# Varying a minibinder against a sigma-70 region 2 protein

The target was an RNA polymerase sigma-70 region 2 domain-containing protein from Cytophagales.

Target sequence: MKNDQLFWQKLVQGDKKVVEEIFQLNVPVLFKYGRRFSDDDRLIDECILHVFLDIWKNRLQLKDEGQIKLFLMKKLRQKIESKEQGTQLRRA

Starting minibinder: MAKIARAFFDALDEAENIDEIFIVLILALDVFKFYSREAGIKEDSPAYLEVMREYRKFFAASRAQDGKPFNPKVVEEVREQGRKVLNLIFGTLA

Structure prediction before any mutation:
């Protein structure tokens, strides 16, 4: 919570280094989480990168979005599902 | 590694302004530092130093545009500097 609030504050202030810090801390967990929704490792990596690019693009509208890890996981799932619409997203 | 490299090159090509290019390169440098450590590539090695040197040139060029209006020619110049850095990063990690 406290570190998460500082992240959102620094992000709004245009601190690009905070994006790197959160990326570094969360990439392994995000990749593992992404595998729950896709077996295409390249797609998962691409989606993770684009989640972080979108955070920067929309930073002025992302004011205190709560817990960073949960926010990232939610966005990653949305990205993967969006990219796999119209393909064989679910085999079951 | 090749799958991650392609993602960075694609994101660089799709970036529409210098700030987006800069974020791509910040993240790529983090990937470089992490995997250099795993590969045993030392921070004082010539390959590592060359990546850092080219990154600093890119960083300076990107910062020189802070607050300036959009200019497609300048965006392409910064993109090409970023591409040089990406080539060094993923060439060194290869």
């Amino acid at each position: 919570m406290k570190n998460d609030q500082l992240f959102w504050q620094k992000l709004v202030q245009g601190d690009k280094k905070v994006v790197e810090e959160i990326f570094q801390l969360n990439v392994p967990v995000l990749f593992k989480y992404g595998r729950r929704f896709s077996d295409d490792d390249r797609l998962i990596d691409e989606c993770i990168l684009h989640v972080f690019l979108d955070i920067w693009k929309n930073r002025l509208q992302l004011k205190d979005e709560g817990q960073i890890k949960l926010f990232l996981m939610k966005k990653l799932r949305q990205k993967i599902e969006s990219k796999e619409q119209g393909t064989q997203l679910r085999r079951a | 590694m090749a799958k991650i490299a392609r993602a960075f090159f694609d994101a660089l090509d799709e970036a529409e302004n210098i700030d987006e290019i800069f974020i791509v390169l910040i993240l790529a440098l983090d990937v470089f530092k992490f995997y250099s450590r795993e590969a045993g590539i030392k921070e004082d090695s010539p390959a590592y130093l060359e990546v850092m040197r080219e990154y600093r040139k890119f960083f300076a060029a990107s910062r020189a545009q802070d607050g300036k209006p959009f200019n497609p020619k300048v965006v392409e110049e910064v993109r090409e500097q970023g591409r040089k850095v990406l080539n060094l990063i993923f060439g060194t990690l290869a």

All structures and binding changes described here were predicted by a computational model, not measured.

## The binder's first helix

In round 1, I4L improved the modelled interface and became the current lead. Isoleucine had rested against target D45, whereas leucine also reached R42 and E46. Branching farther from the backbone may suit the carbon stems of these charged residues, although the whole binder shifted and other contacts changed too.

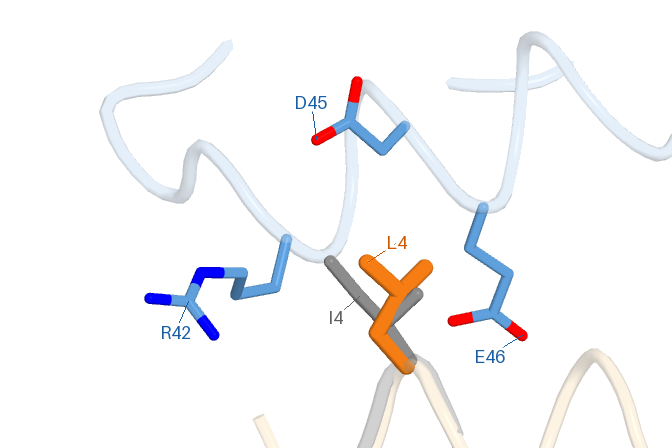
I4L beside target R42, D45 and E46 (blue), with the old binder laid onto the new pose, the old side chain gray and the new one orange. Here and below, any dashes link polar atoms that lie close in one sampled model; the text goes by what most predictions agree on, which may be fewer bonds.

## Around target L53 and W56

Round 2 tried I23M, which was predicted to impair binding. On the binder's second helix, I23 had nestled against the hydrophobic target residues V19, L53 and W56. The methionine variant could not be placed reliably, so there were no new contacts to explain the result.

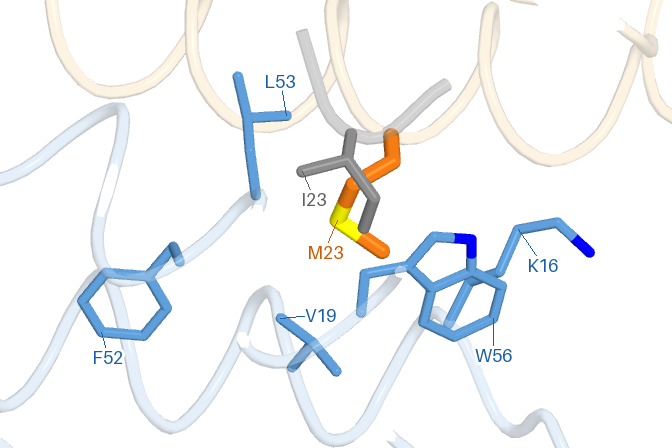
I23M among target V19, F52, L53 and W56.

A11R/I23L came out behind in the prediction for round 3. Binder A11 had only grazed target L49 and L53, near the patch held by I23. Again the binding geometry was uncertain. A bulky charge beside hydrophobic residues, a reshaped side chain at 23, or both could have been responsible.

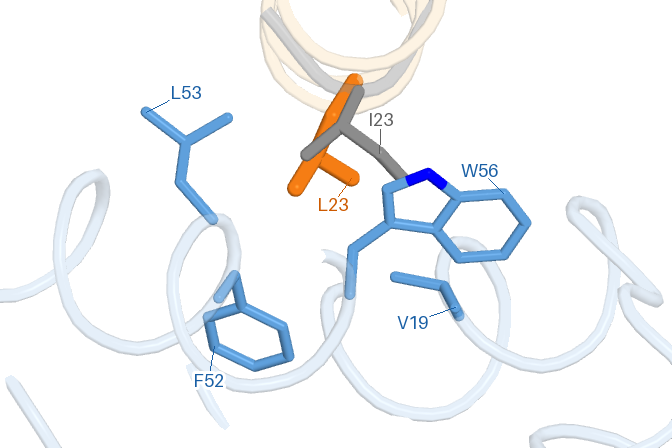
I23L with target V19, F52, L53 and W56.

In round 4, V24I was predicted to be tolerated, with no clear gain, and was not kept. The extra carbon turned a marginal touch on target L53 into a fuller contact, which apparently added little.

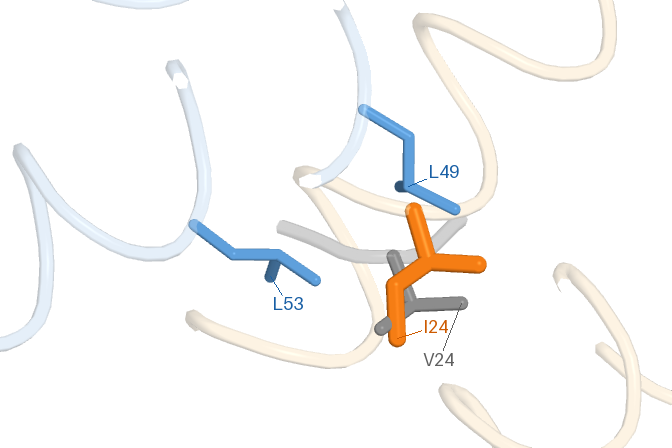
V24I next to target L49 and L53.

## Along the binder's first two helices

With F22Y/F34K in round 5, the modelled interface improved greatly, and both mutations joined the current lead. Tyrosine kept the ring's contact with target K16 and added a hydrogen bond to target E20. Farther along the second helix, F34 had lacked a stable partner, while lysine formed a salt bridge with target D45. Binder R63 also met target K17. Each mutation gave an acidic group a partner, but this round alone could not divide the credit.

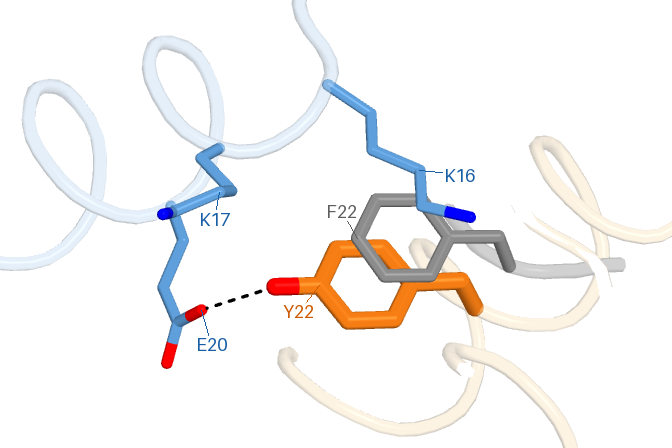
F22Y beside target K16, K17 and E20.

Round 6, I23Q/Y35L, was predicted to be severely damaging. Glutamine held on to target W56 but lost V19 and L53. Leucine at binder position 35 stayed against target R42 but gave up tyrosine's contact and hydrogen bond with D45. Either the thinner hydrophobic cover or the missing hydroxyl could have hurt.

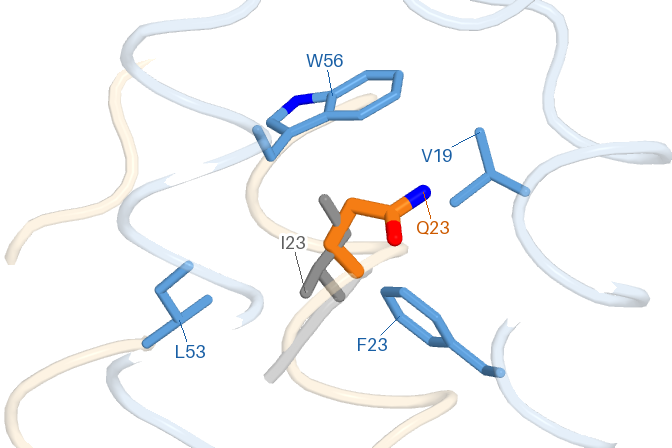
I23Q among target V19, F23, L53 and W56.

The modelled interface deteriorated with L4K in round 7. Where leucine had spanned target R42, D45 and E46, lysine touched only R42 and formed no salt bridge with either acid. Despite its charged surroundings, this position seemed to reward nonpolar fit.

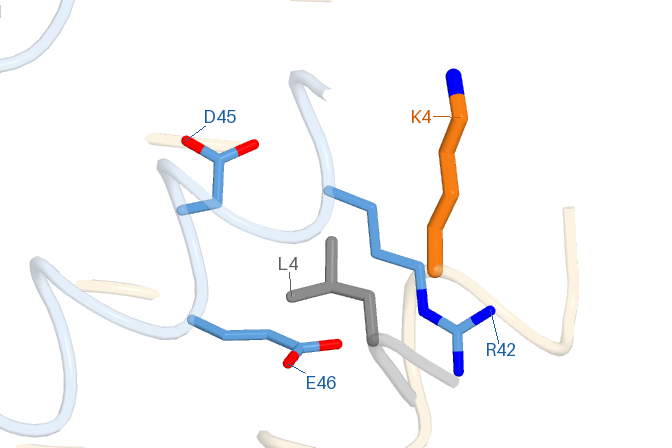
L4K near target R42, D45 and E46.

Round 8 brought L27V, which was predicted to be advantageous and entered the current lead. The smaller valine retained target F23 and L49 but let go of F52. Meanwhile, binder Y22 settled against target E20, and binder D30 against target V27. Trimming the side chain may have let the second helix sit more comfortably.

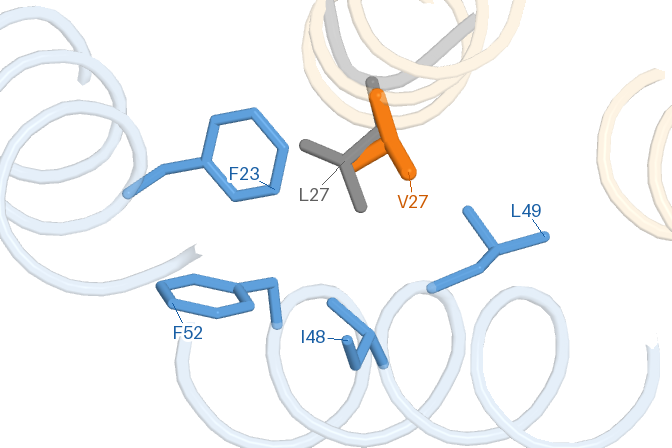
L27V facing target F23, I48, L49 and F52.

## Between target K16 and W56

In round 9, I23E/R63M came out far behind in the prediction. Glutamate kept target F52 and W56 but lost V19 and L53. On the binder's third helix, methionine removed a positive charge near target K17, but lost that contact and merely brushed K16. Placing an acid in a hydrophobic patch was the likelier cost, though neither mutation was tested alone.

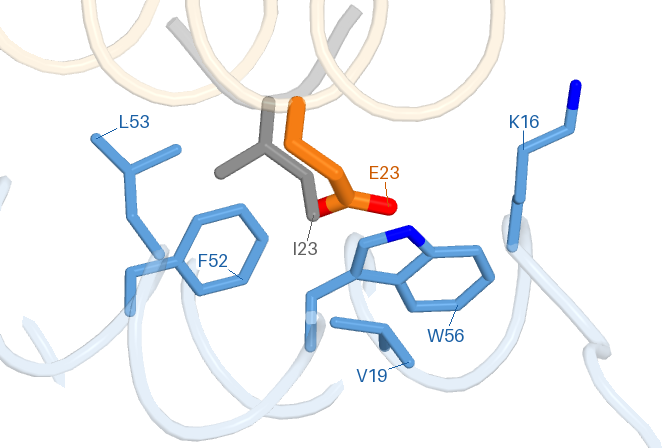
I23E with target K16, V19, F52, L53 and W56.

D19L, in round 10, was predicted to impair binding. Leucine still lay against target K16 and W56, but could not replace aspartate's salt bridge to K16. New contacts elsewhere, including binder I26 with target F23, did not compensate, suggesting that the charge mattered.

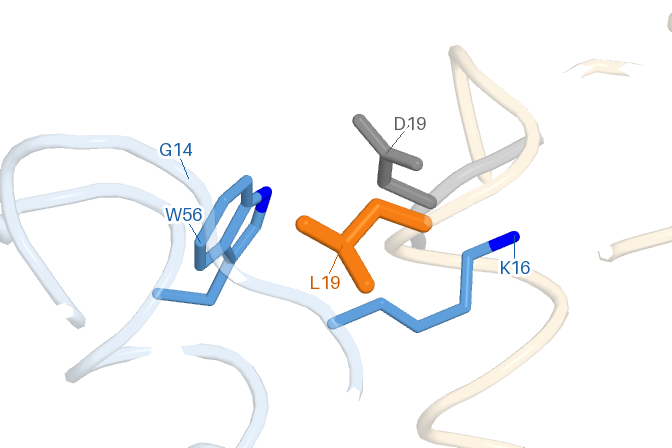
D19L beside target G14, K16 and W56.

Round 11 tested the reversion Y22F, and predicted binding was essentially unchanged, so the current lead kept its tyrosine. Phenylalanine contacted target K16 and E20 just as tyrosine had, minus the hydrogen bond. The hydroxyl therefore looked dispensable, pointing to F34K as the probable main source of the gain in round 5.

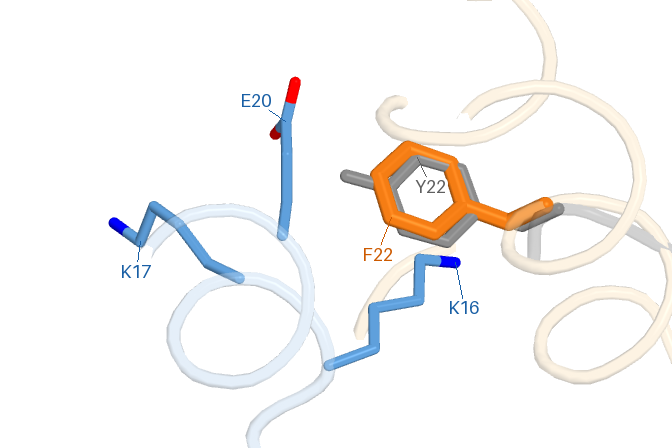
Y22F alongside target K16, K17 and E20.

The modelled interface deteriorated sharply with I23Y in round 12. Tyrosine reached target V19, F52 and L53 but no longer W56. Binder Y22 also stopped leaning on target E20, and binder R63 parted from target K17. The large ring may have pushed its neighbors out of place. Together with the earlier variants, this suggested that position 23 needed isoleucine's compact shape as well as its hydrophobicity.

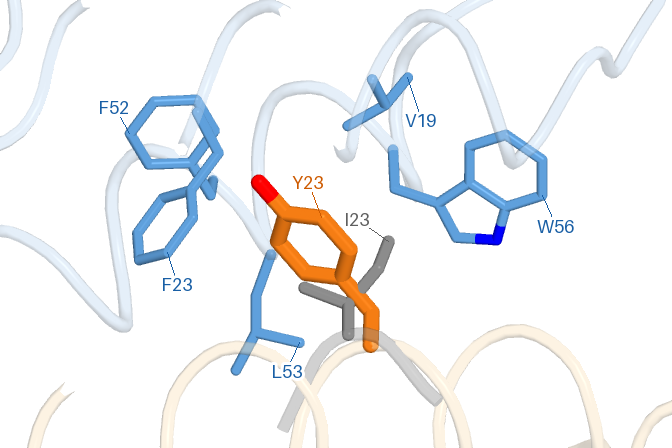
I23Y among target V19, F23, F52, L53 and W56.

In round 13, Y22Q came out behind in the prediction. Glutamine stayed against target K16 and even hydrogen-bonded to it, but lost touch with target E20, while binder I23 slipped off target V19. Since phenylalanine had been tolerated, the missing feature was probably the broad aromatic surface.

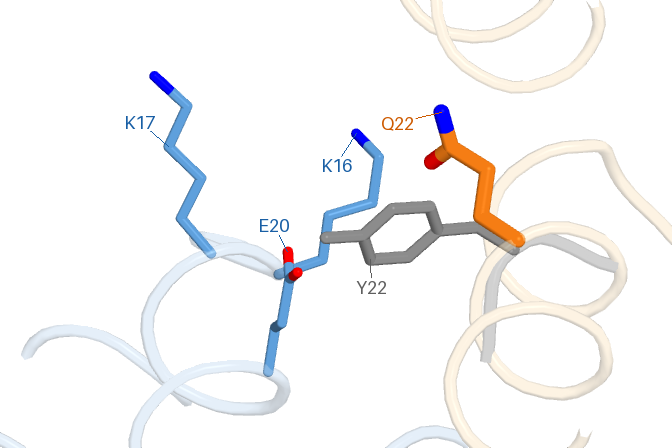
Y22Q near target K16, K17 and E20.

Round 14 combined N17L/Y22K and was predicted to be strongly damaging. The binder's loop residue N17 had skimmed target W56, and leucine found no lasting contact. Lysine made a salt bridge with target E20 but gave up the ring's packing against that residue and K16. Binder V27 and D30 also lost target F23. The result fit a preference for a ring at 22, although N17L may have contributed.

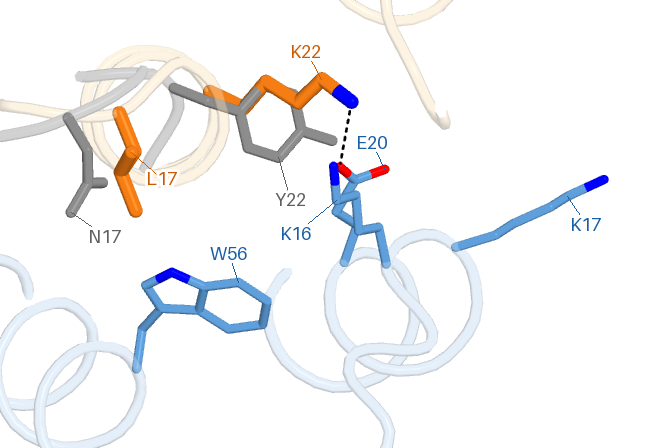
N17L/Y22K with target K16, K17, E20 and W56.

## Contacts with target R42, K16 and F23

M1Q/S62D finished about level with the current lead in the round 15 prediction and was not adopted. At the binder's N terminus, glutamine replaced methionine's packing against target R42 with a hydrogen bond. Aspartate turned serine's hydrogen bond to target K16 into a salt bridge, but binder D66 lost its own bridge to that lysine. These exchanges may simply have cancelled out.

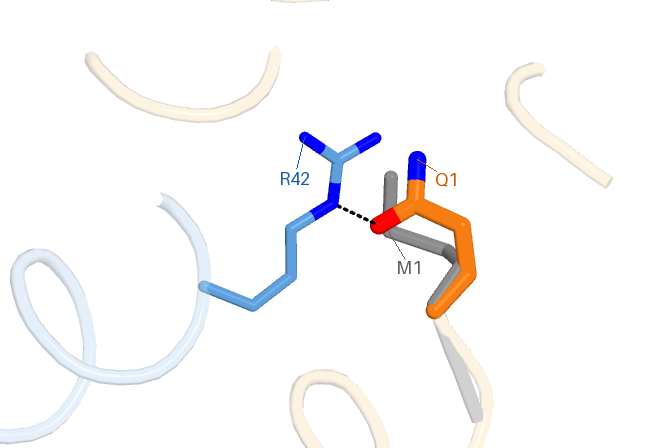
M1Q beside target R42.

In round 16, I26F was predicted to be neutral, leaving the current lead in place. Isoleucine had contacted target E20, and phenylalanine extended to V19 and F23 as well. However, binder I23 lost target V19, so the ring may partly have taken over surface that was already covered.

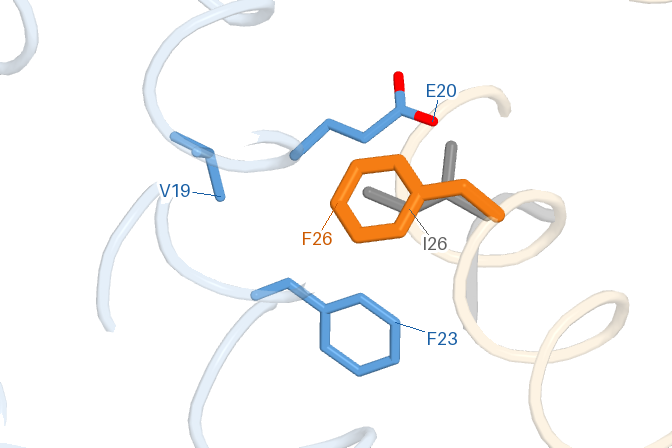
I26F facing target V19, E20 and F23.

## The whole interface

The best design overall carried I4L/F22Y/L27V/F34K. It came out far ahead of the start in the prediction, with a confidently modelled interface.

Final sequence: MAKLARAFFDALDEAENIDEIYIVLIVALDVFKKYSREAGIKEDSPAYLEVMREYRKFFAASRAQDGKPFNPKVVEEVREQGRKVLNLIFGTLA

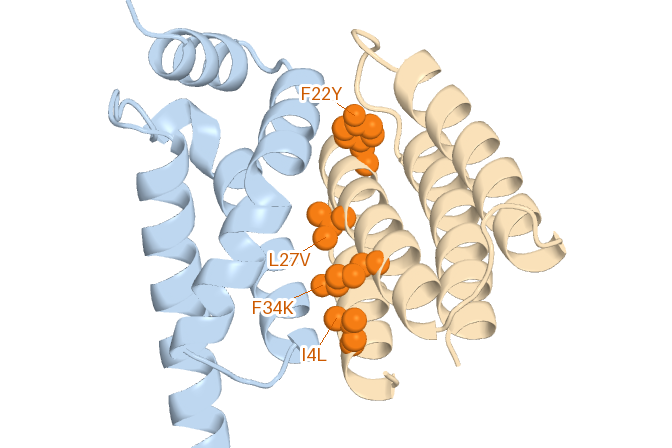
The final complex, with the target pale blue, the binder pale orange and the side chains that differ from the start as orange spheres.

The predictions favored a binder whose second helix laid compact hydrophobic side chains on the target's nonpolar face. Isoleucine at 23 met target V19, F52, L53 and W56, and every variant that replaced it fell behind, although only methionine and tyrosine were tested alone. At binder position 27, valine was preferred to leucine against target F23 and L49. Extra bulk at 24 or 26 brought no clear benefit.

Around that core, the model favored leucine at binder position 4 across target R42, D45 and E46, and an aromatic ring at 22, either tyrosine or phenylalanine, against target K16 and E20. It also favored complementary charges: aspartate at 19 for target K16 and, on less direct evidence, lysine at 34 for target D45.

By these predictions, the choices to avoid were polar, charged or bulky residues at 23, lysine at 4, and removing the ring at 22 or the acid at 19. An added hydrogen bond or salt bridge was no guarantee of better predicted binding when existing contacts were lost along the way.